The target is a DUF6894 domain-containing protein from the Rhizobium/Agrobacterium group: MVKYFLNVDLKDGFIPDTEGLDFLNLERATAEVISGMRDIIVEHIQQGETLALRAISITDDAGHLISIVTLADAVNGFLPGIKVSGLG

The starting design is a 91-residue minibinder: MSLKEIEKRYKKLQSQVENIFKNIEDYPELAENFANLIAKLIKKVAKELLKEAESEEQKEEIKRKIKELINFAYEYLKEKYGIKGFKELFN

The two are predicted to dock like this:
Amino acid sequence: MVKYFLNVDLKDGFIPDTEGLDFLNLERATAEVISGMRDIIVEHIQQGETLALRAISITDDAGHLISIVTLADAVNGFLPGIKVSGLG
Amino acid sequence: MSLKEIEKRYKKLQSQVENIFKNIEDYPELAENFANLIAKLIKKVAKELLKEAESEEQKEEIKRKIKELINFAYEYLKEKYGIKGFKELFN
Repeated sequence: MVKYFLNVDLKDGFIPDTEGLDFLNLERATAEVISGMRDIIVEHIQQGETLALRAISITDDAGHLISIVTLADAVNGFLPGIKVSGLG
Repeated sequence: MSLKEIEKRYKKLQSQVENIFKNIEDYPELAENFANLIAKLIKKVAKELLKEAESEEQKEEIKRKIKELINFAYEYLKEKYGIKGFKELFN
């Protein structure tokens, strides 16, 4: 298990993760971040609120930047190339 | 399901699409990503409505409303962001 810190970068602020979470590896942490960001996007679409989220920065316990998951990453993966034949 | 219920479900979908438009204003560099999201949302709801339809009349009304929404989103995305391929996501 590896402890990662999931810091939230907002349009008008920043929320550091002071507790961290344990993950098997970075791939699992990244998947959890993408899933969480997509849940926020869905809630925003349903409620009509402005989406303030820009990114989540994954850091280690020393504060080193390991990875950045951007809103673009979450939206792009949320739109896998699903094609619909024949609506009209 | 009634034609009145189809209209209600359509208006909810239209509102959701318009909420996504608001987010493109804050993230114009993601306009194509959000256009793909709009297409996915429309496809998902259209599939659900057609599955719930009880008559050919209801199916035709659903198809007509969905086509109207696709055209509406197409014109908005084309005029505001130069996105010309939106309708191709439904082929």

The site combines hydrophobic target side chains, including Ile45, Leu71, Val75 and Phe78, with exposed loop backbone around Leu51 and a charge at Lys11. The binder meets it with its first two helices and the loop between them. All structures and outcomes here are computed, not measured.

The first variant changes Gln16 to Leu and Asp26 to Glu, both in helix 1. Gln16 rests against target Ile45, and Asp26 forms a salt bridge with target Lys11. Predicted affinity is much higher, and this becomes the incumbent, the design that subsequent mutations build on. Leu16 contacts target Ile45, Gln46 and Ile82, while Glu26 keeps the salt bridge and also lies against the lysine. Leucine plausibly suits the two isoleucines better than an amide does, though either mutation could be responsible.

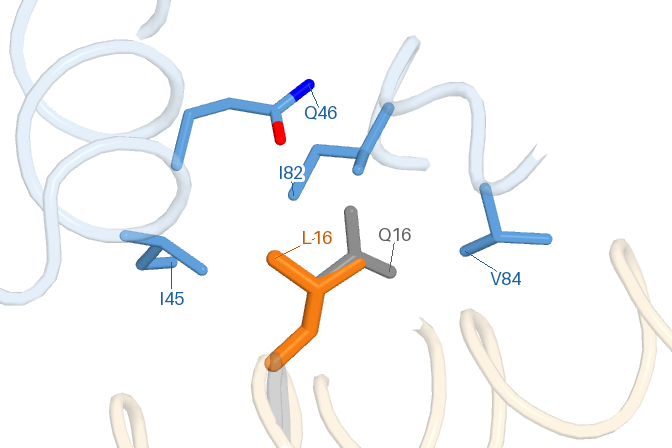
Gln16 to Leu near target Ile45, Gln46 and Ile82, with the old binder laid onto the new pose (old side chain gray, new orange, target blue). Throughout, dashed lines are the polar contacts of just the one model drawn; the text goes by what most predictions agree on, which may be fewer bonds.

Next come Leu13 to Ala, Asn23 to His, Tyr27 to Ala and Lys40 to Val. Asn23 and Tyr27 both hydrogen-bond to the backbone of target Leu51, and the tyrosine also meets target Leu71. Leu13 and Lys40 only graze the target. The set is predicted to weaken binding greatly. No reliable pose emerges, but losing the aromatic ring and disturbing those backbone bonds are reasonable suspects.

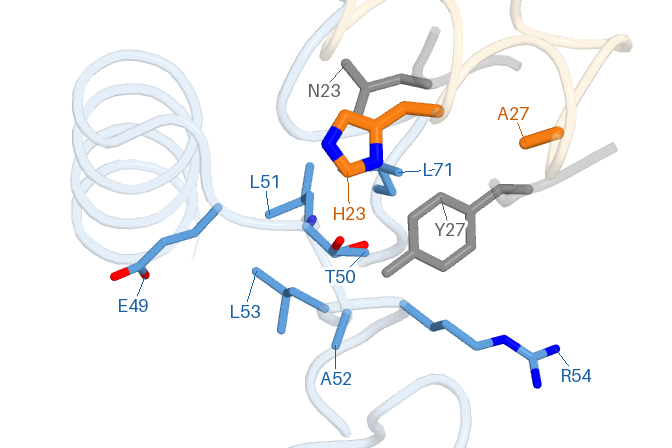
Asn23 to His and Tyr27 to Ala, with target Glu49 through Arg54 and Leu71.

Another variant combines Asn23 to Gln, Tyr27 to Phe, Leu30 to Ala and Asn33 to Tyr. Besides the pair that holds target Leu51, this alters loop residue Leu30, on target Leu71 and Ala72, and helix 2 residue Asn33, on target Val75. Predicted affinity is far lower, and the binder cannot be placed with confidence. Alanine may leave a hydrophobic patch uncovered, or the new tyrosine may crowd its neighbors.

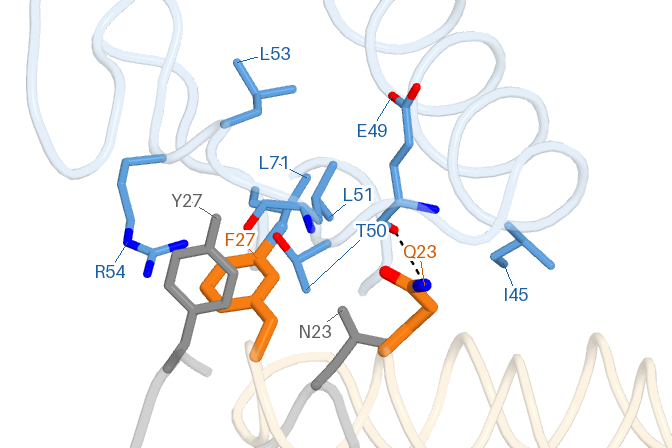
Tyr27 to Phe and Asn23 to Gln, near target Glu49, Leu51 and Leu71.

Along helix 1, a variant takes Lys8 to Gln, Arg9 to Phe, Lys12 to Val and Leu16 to Thr. Lys8 brushes target Gly86, Arg9 meets target Ser85, Lys12 meets target Val84, and Leu16 spans the two target isoleucines. This is expected to reduce affinity sharply. Phe9 and Val12 both touch target Val84, but Thr16 retains only target Ile82. A short, polar threonine probably covers this patch poorly, although the other mutations may contribute.

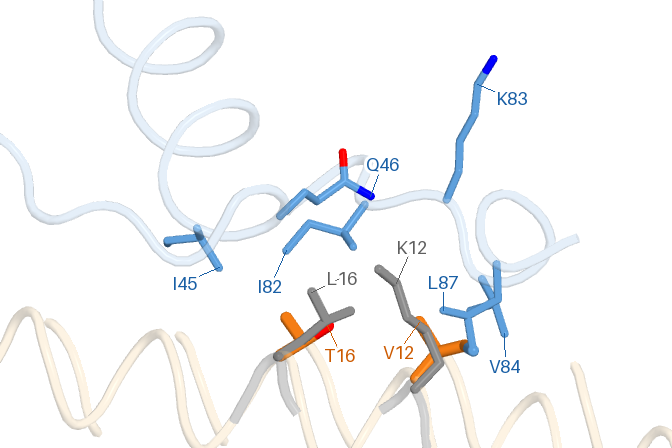
Leu16 to Thr and Lys12 to Val, with target Ile45, Ile82 and Val84.

The next set is Arg9 to Lys, Lys12 to Leu, Leu30 to Gly and Leu37 to Tyr. The first three old residues contact target Ser85, Val84 and Leu71, respectively, while Leu37 in helix 2 sits against target Val75, Phe78 and Pro80. The combination is predicted to be strongly deleterious and gives no trustworthy pose. Glycine removes a hydrophobic side chain and may loosen the loop, and tyrosine could be too bulky at 37.

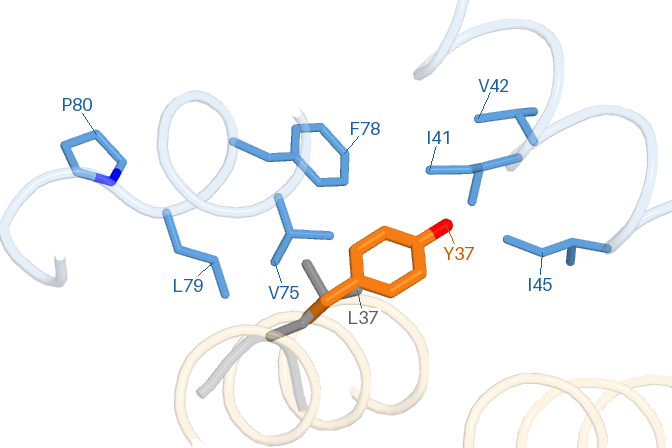
Leu37 to Tyr among target Val75, Phe78 and Pro80.

Lys12 to Phe and Lys44 to Glu replace lysines that lie against target Val84 and Pro80, respectively. Predicted affinity is lower. Phe12 reaches target Leu87 as well as Val84, but Glu44, in helix 2, only skims the target loop at Pro80 to Ile82. Looser packing or the reversed charge at 44 may outweigh anything the ring adds.

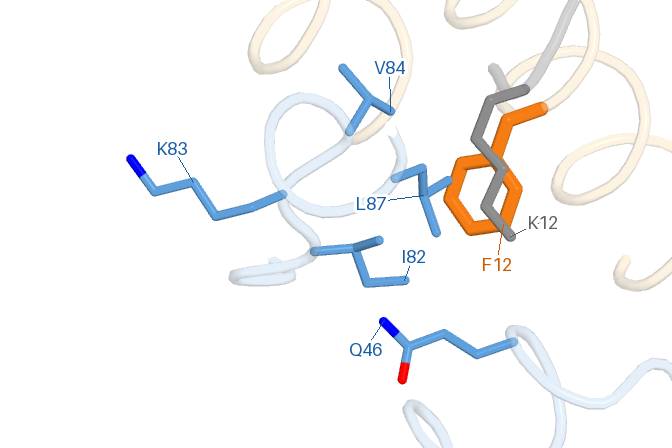
Lys12 to Phe beside target Val84 and Leu87.

Glu5 to Phe alters a helix 1 residue with no persistent target contact, and its companion, Leu30 to Phe, enlarges the side chain over target Leu71 and Ala72. The pair is predicted to be neutral, so the incumbent stays. Phe30 keeps both partners and adds target Arg54, which also forms a salt bridge with binder Glu29. Losses elsewhere, including binder Phe34's contact with target Val75, may cancel those gains.

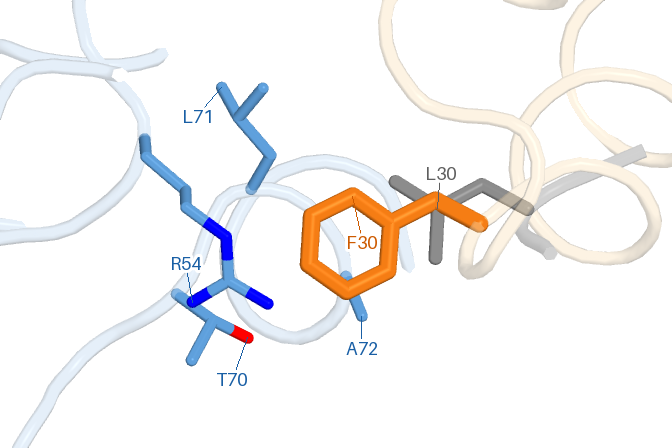
Leu30 to Phe with target Arg54, Leu71 and Ala72.

Now consider Lys12 to Arg, Asn19 to Thr, Leu37 to Val and Lys40 to Tyr. Asn19, in helix 1, hydrogen-bonds to the backbone of target Ile45. Lys12 touches target Val84, Leu37 covers target Phe78, and Lys40 grazes the same loop. Binding is predicted to weaken greatly, with no dependable pose to inspect. Threonine and valine are both β-branched, which helices tend to dislike, and they may not reach the old partners.

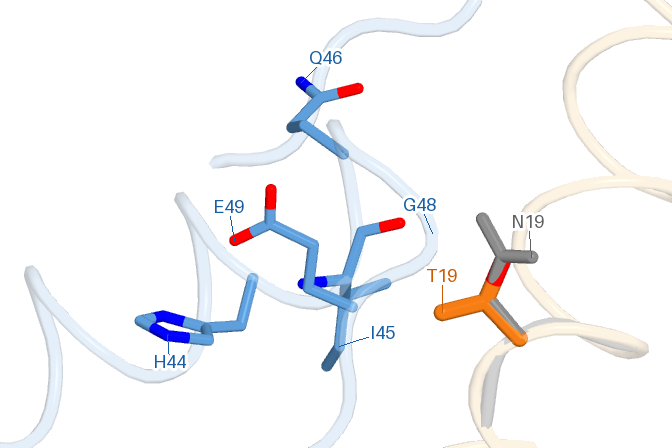
Asn19 to Thr near target Ile45 and Gly48, with the variant laid onto the earlier design's pose.

Ile20 to Thr and Lys44 to Arg change a helix 1 contact with target Ile45 and a helix 2 contact with target Pro80. Together they are expected to reduce affinity. Arg44 gains a hydrogen bond to the backbone of target Pro80, but Thr20 hardly reaches target Ile45. The lost hydrophobic contact seems the likelier cause.

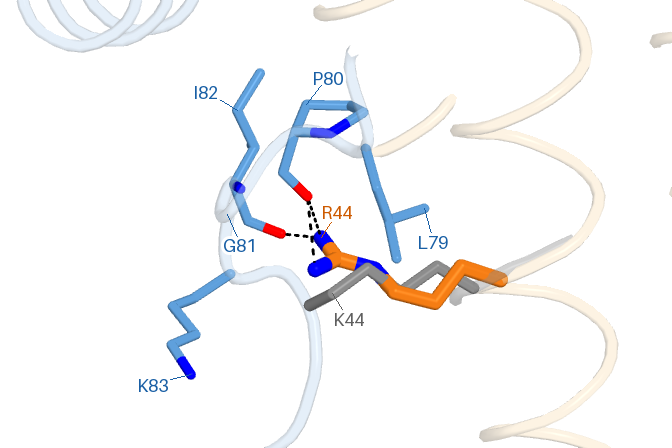
Lys44 to Arg beside target Pro80, Gly81 and Ile82.

Asn23 to Gln returns, this time with Leu49 to Met. Asn23 bonds to the target backbone at Glu49 and Leu51, whereas Leu49, in helix 2, has no stable target contact. Predicted affinity is higher, and both mutations join the incumbent. Gln23 keeps the same partners and Met49 makes no steady contact either, so the contacts do not explain the gain. Still, glutamine alone now looks an unlikely cause of the earlier loss.

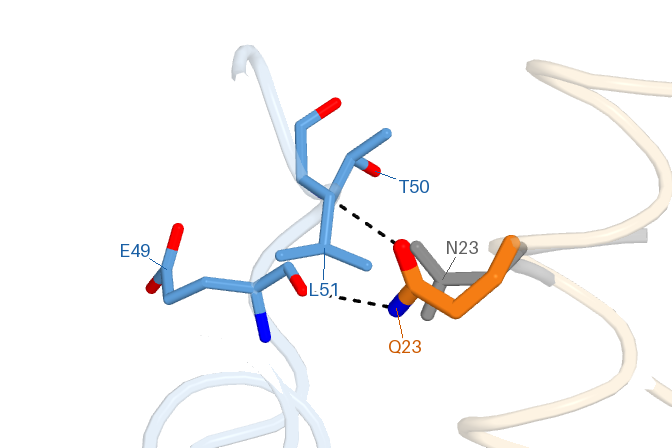
Asn23 to Gln with target Glu49, Thr50 and Leu51.

On that background come Tyr27 to Phe, Asn33 to Glu, Leu37 to Met and Gln58 to Glu. Here Tyr27 bonds to the target backbone from Leu51 to Leu53, Asn33 touches target Val75 and bonds to target Asn76, and Leu37 meets target Phe78 and Pro80. Gln58, in helix 3, has no lasting contact. The set is predicted to be beneficial and is carried forward.

Phe27 keeps the ring's packing against target Lys11, Leu51 and Leu71, suggesting that the hydroxyl's bonds are dispensable. Glu33 keeps only target Val75. Met37 adds that valine to its partners, perhaps because a flexible chain fits the patch well, though no mutation is isolated.

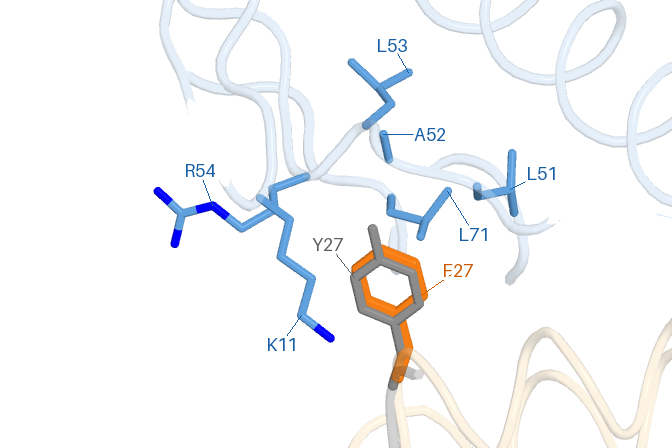
Tyr27 to Phe among target Lys11, Leu51 and Leu71.

Arg9 to Ala and Lys12 to Glu remove positive side chains lying along the target's Val84–Ser85 stretch. This is expected to enhance affinity, and the variant becomes the incumbent. Ala9 makes only glancing contact, but Glu12 hydrogen-bonds to both the backbone and side chain of target Ser85, and binder Glu48 now meets target Leu87 and Gly88. A carboxylate accepts hydrogen bonds as lysine cannot, which may help settle the target's tail.

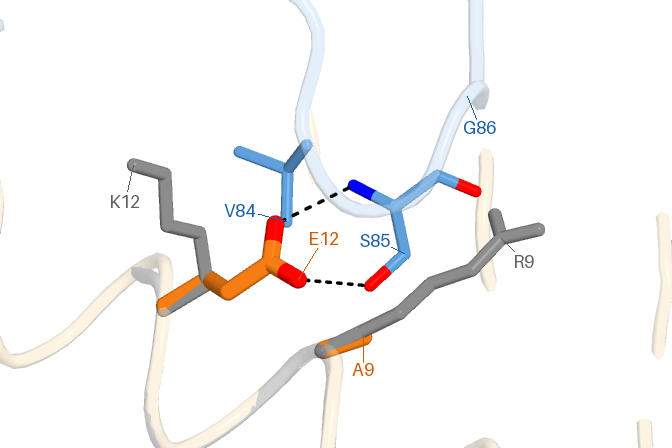
Lys12 to Glu and Arg9 to Ala, with target Val84, Ser85 and Gly86.

Leu16 to Gln, Gln23 to Asn, Met37 to Leu and Met49 to Leu restore starting residues. The outgoing side chains touch, in order, the target's isoleucine pair, its Leu51 loop, its Phe78 patch and its Leu87, which Met49 now reaches. Predicted affinity is much lower. Packing partners at these positions are unchanged, although Asn23 lacks the bond to target Glu49 and binder Lys22 loses its bond to target Gly48. That explains the drop only partly, and a polar amide against the isoleucines may also be costly.

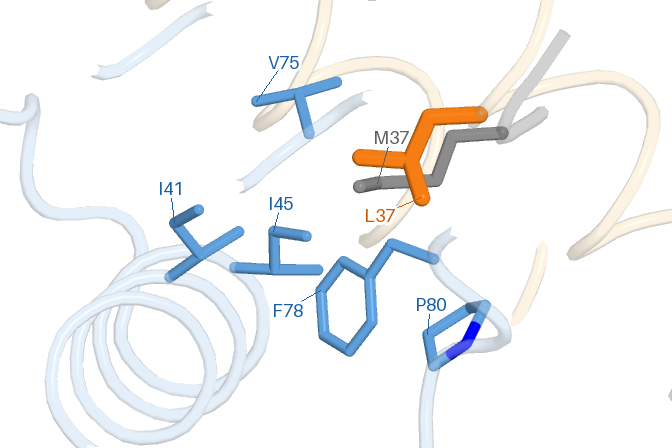
Met37 to Leu with target Val75, Phe78 and Pro80.

Glu33 to Gln removes a charge next to target Val75, while Phe72 to Tyr alters a helix 3 residue without steady target contact. Predicted affinity is essentially unchanged, and neither is kept. Gln33 only brushes target Ala72 and Val75, and Tyr72 gains no partner, so the charge at 33 appears unnecessary.

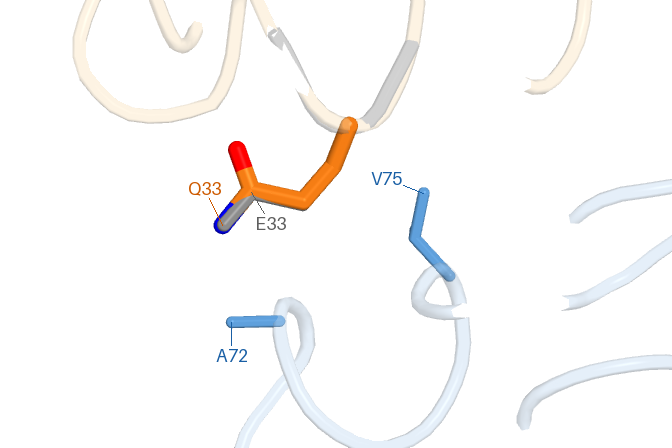
Glu33 to Gln near target Ala72 and Val75.

Glu33 to Val and Met49 to Ile replace the helix 2 residues on target Val75 and Leu87. The pair is predicted to be strongly deleterious. Both contacts survive and Val33 adds target Asn76, but binder Lys40 loses target Gly77 and binder Glu48 loses target Gly88. Two β-branched residues may strain or shift the helix.

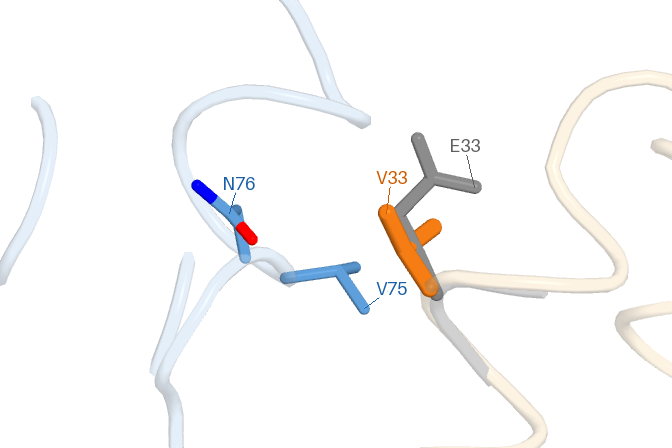
Glu33 to Val beside target Val75 and Asn76.

Leu16 to Ile and Ile20 to Tyr change two residues that share target Ile45. They are expected to reduce affinity substantially. Ile16 retains only target Ile82, Tyr20 touches both isoleucines, and binder Lys44 loses its backbone bond to target Ile82. Shape probably matters here as well as hydrophobicity, with the larger ring perhaps displacing the target loop.

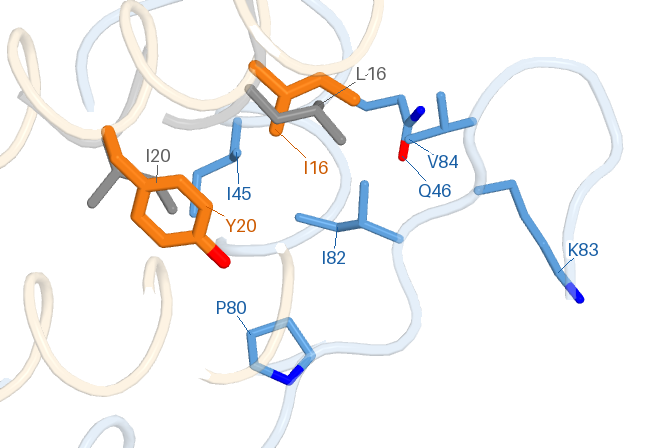
Leu16 to Ile and Ile20 to Tyr, with target Ile45, Pro80 and Ile82.

The best design overall is the incumbent established by Arg9 to Ala and Lys12 to Glu: MSLKEIEKAYKELQSLVENIFKQIEEFPELAEEFANMIAKLIKKVAKEMLKEAESEEEKEEIKRKIKELINFAYEYLKEKYGIKGFKELFN

It also carries Leu16, Gln23, Glu26, Phe27, Glu33, Met37, Met49 and Glu58. Its predicted affinity is far higher than the starting design's, and its interface is modelled with confidence.

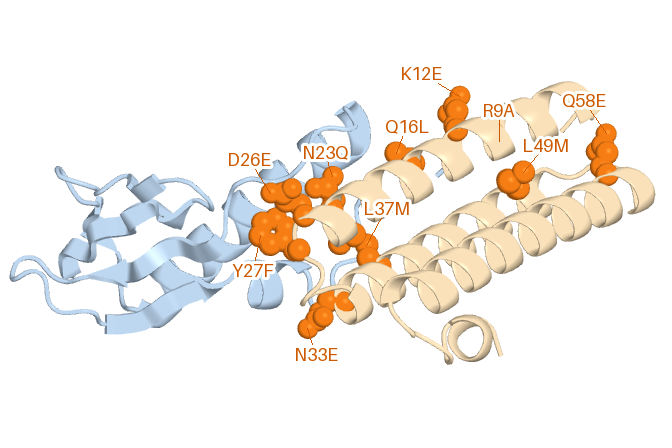
The final complex, with the target pale blue, the binder pale orange and side chains that differ from the start as orange spheres.

For this target, the predictions favor well-fitted hydrophobic side chains: Leu16 and Ile20 on target Ile45, an aromatic ring at 27 against target Leu51 and Leu71, leucine or phenylalanine at 30, and methionine at 37 over target Val75, Phe78 and Pro80. Met49 extends that surface to target Leu87. Around it they favor polar groups, with Asn19 and Gln23 bonding to target backbone, Glu12 to target Ser85, and Glu26 pairing with target Lys11.

They disfavor polar residues at 16 or 20, very small ones at 27 or 30, tyrosine at 20, 33 or 37, and new β-branched residues along the contacting helices. Since every variant changes several positions, each of these preferences is an inference from combinations.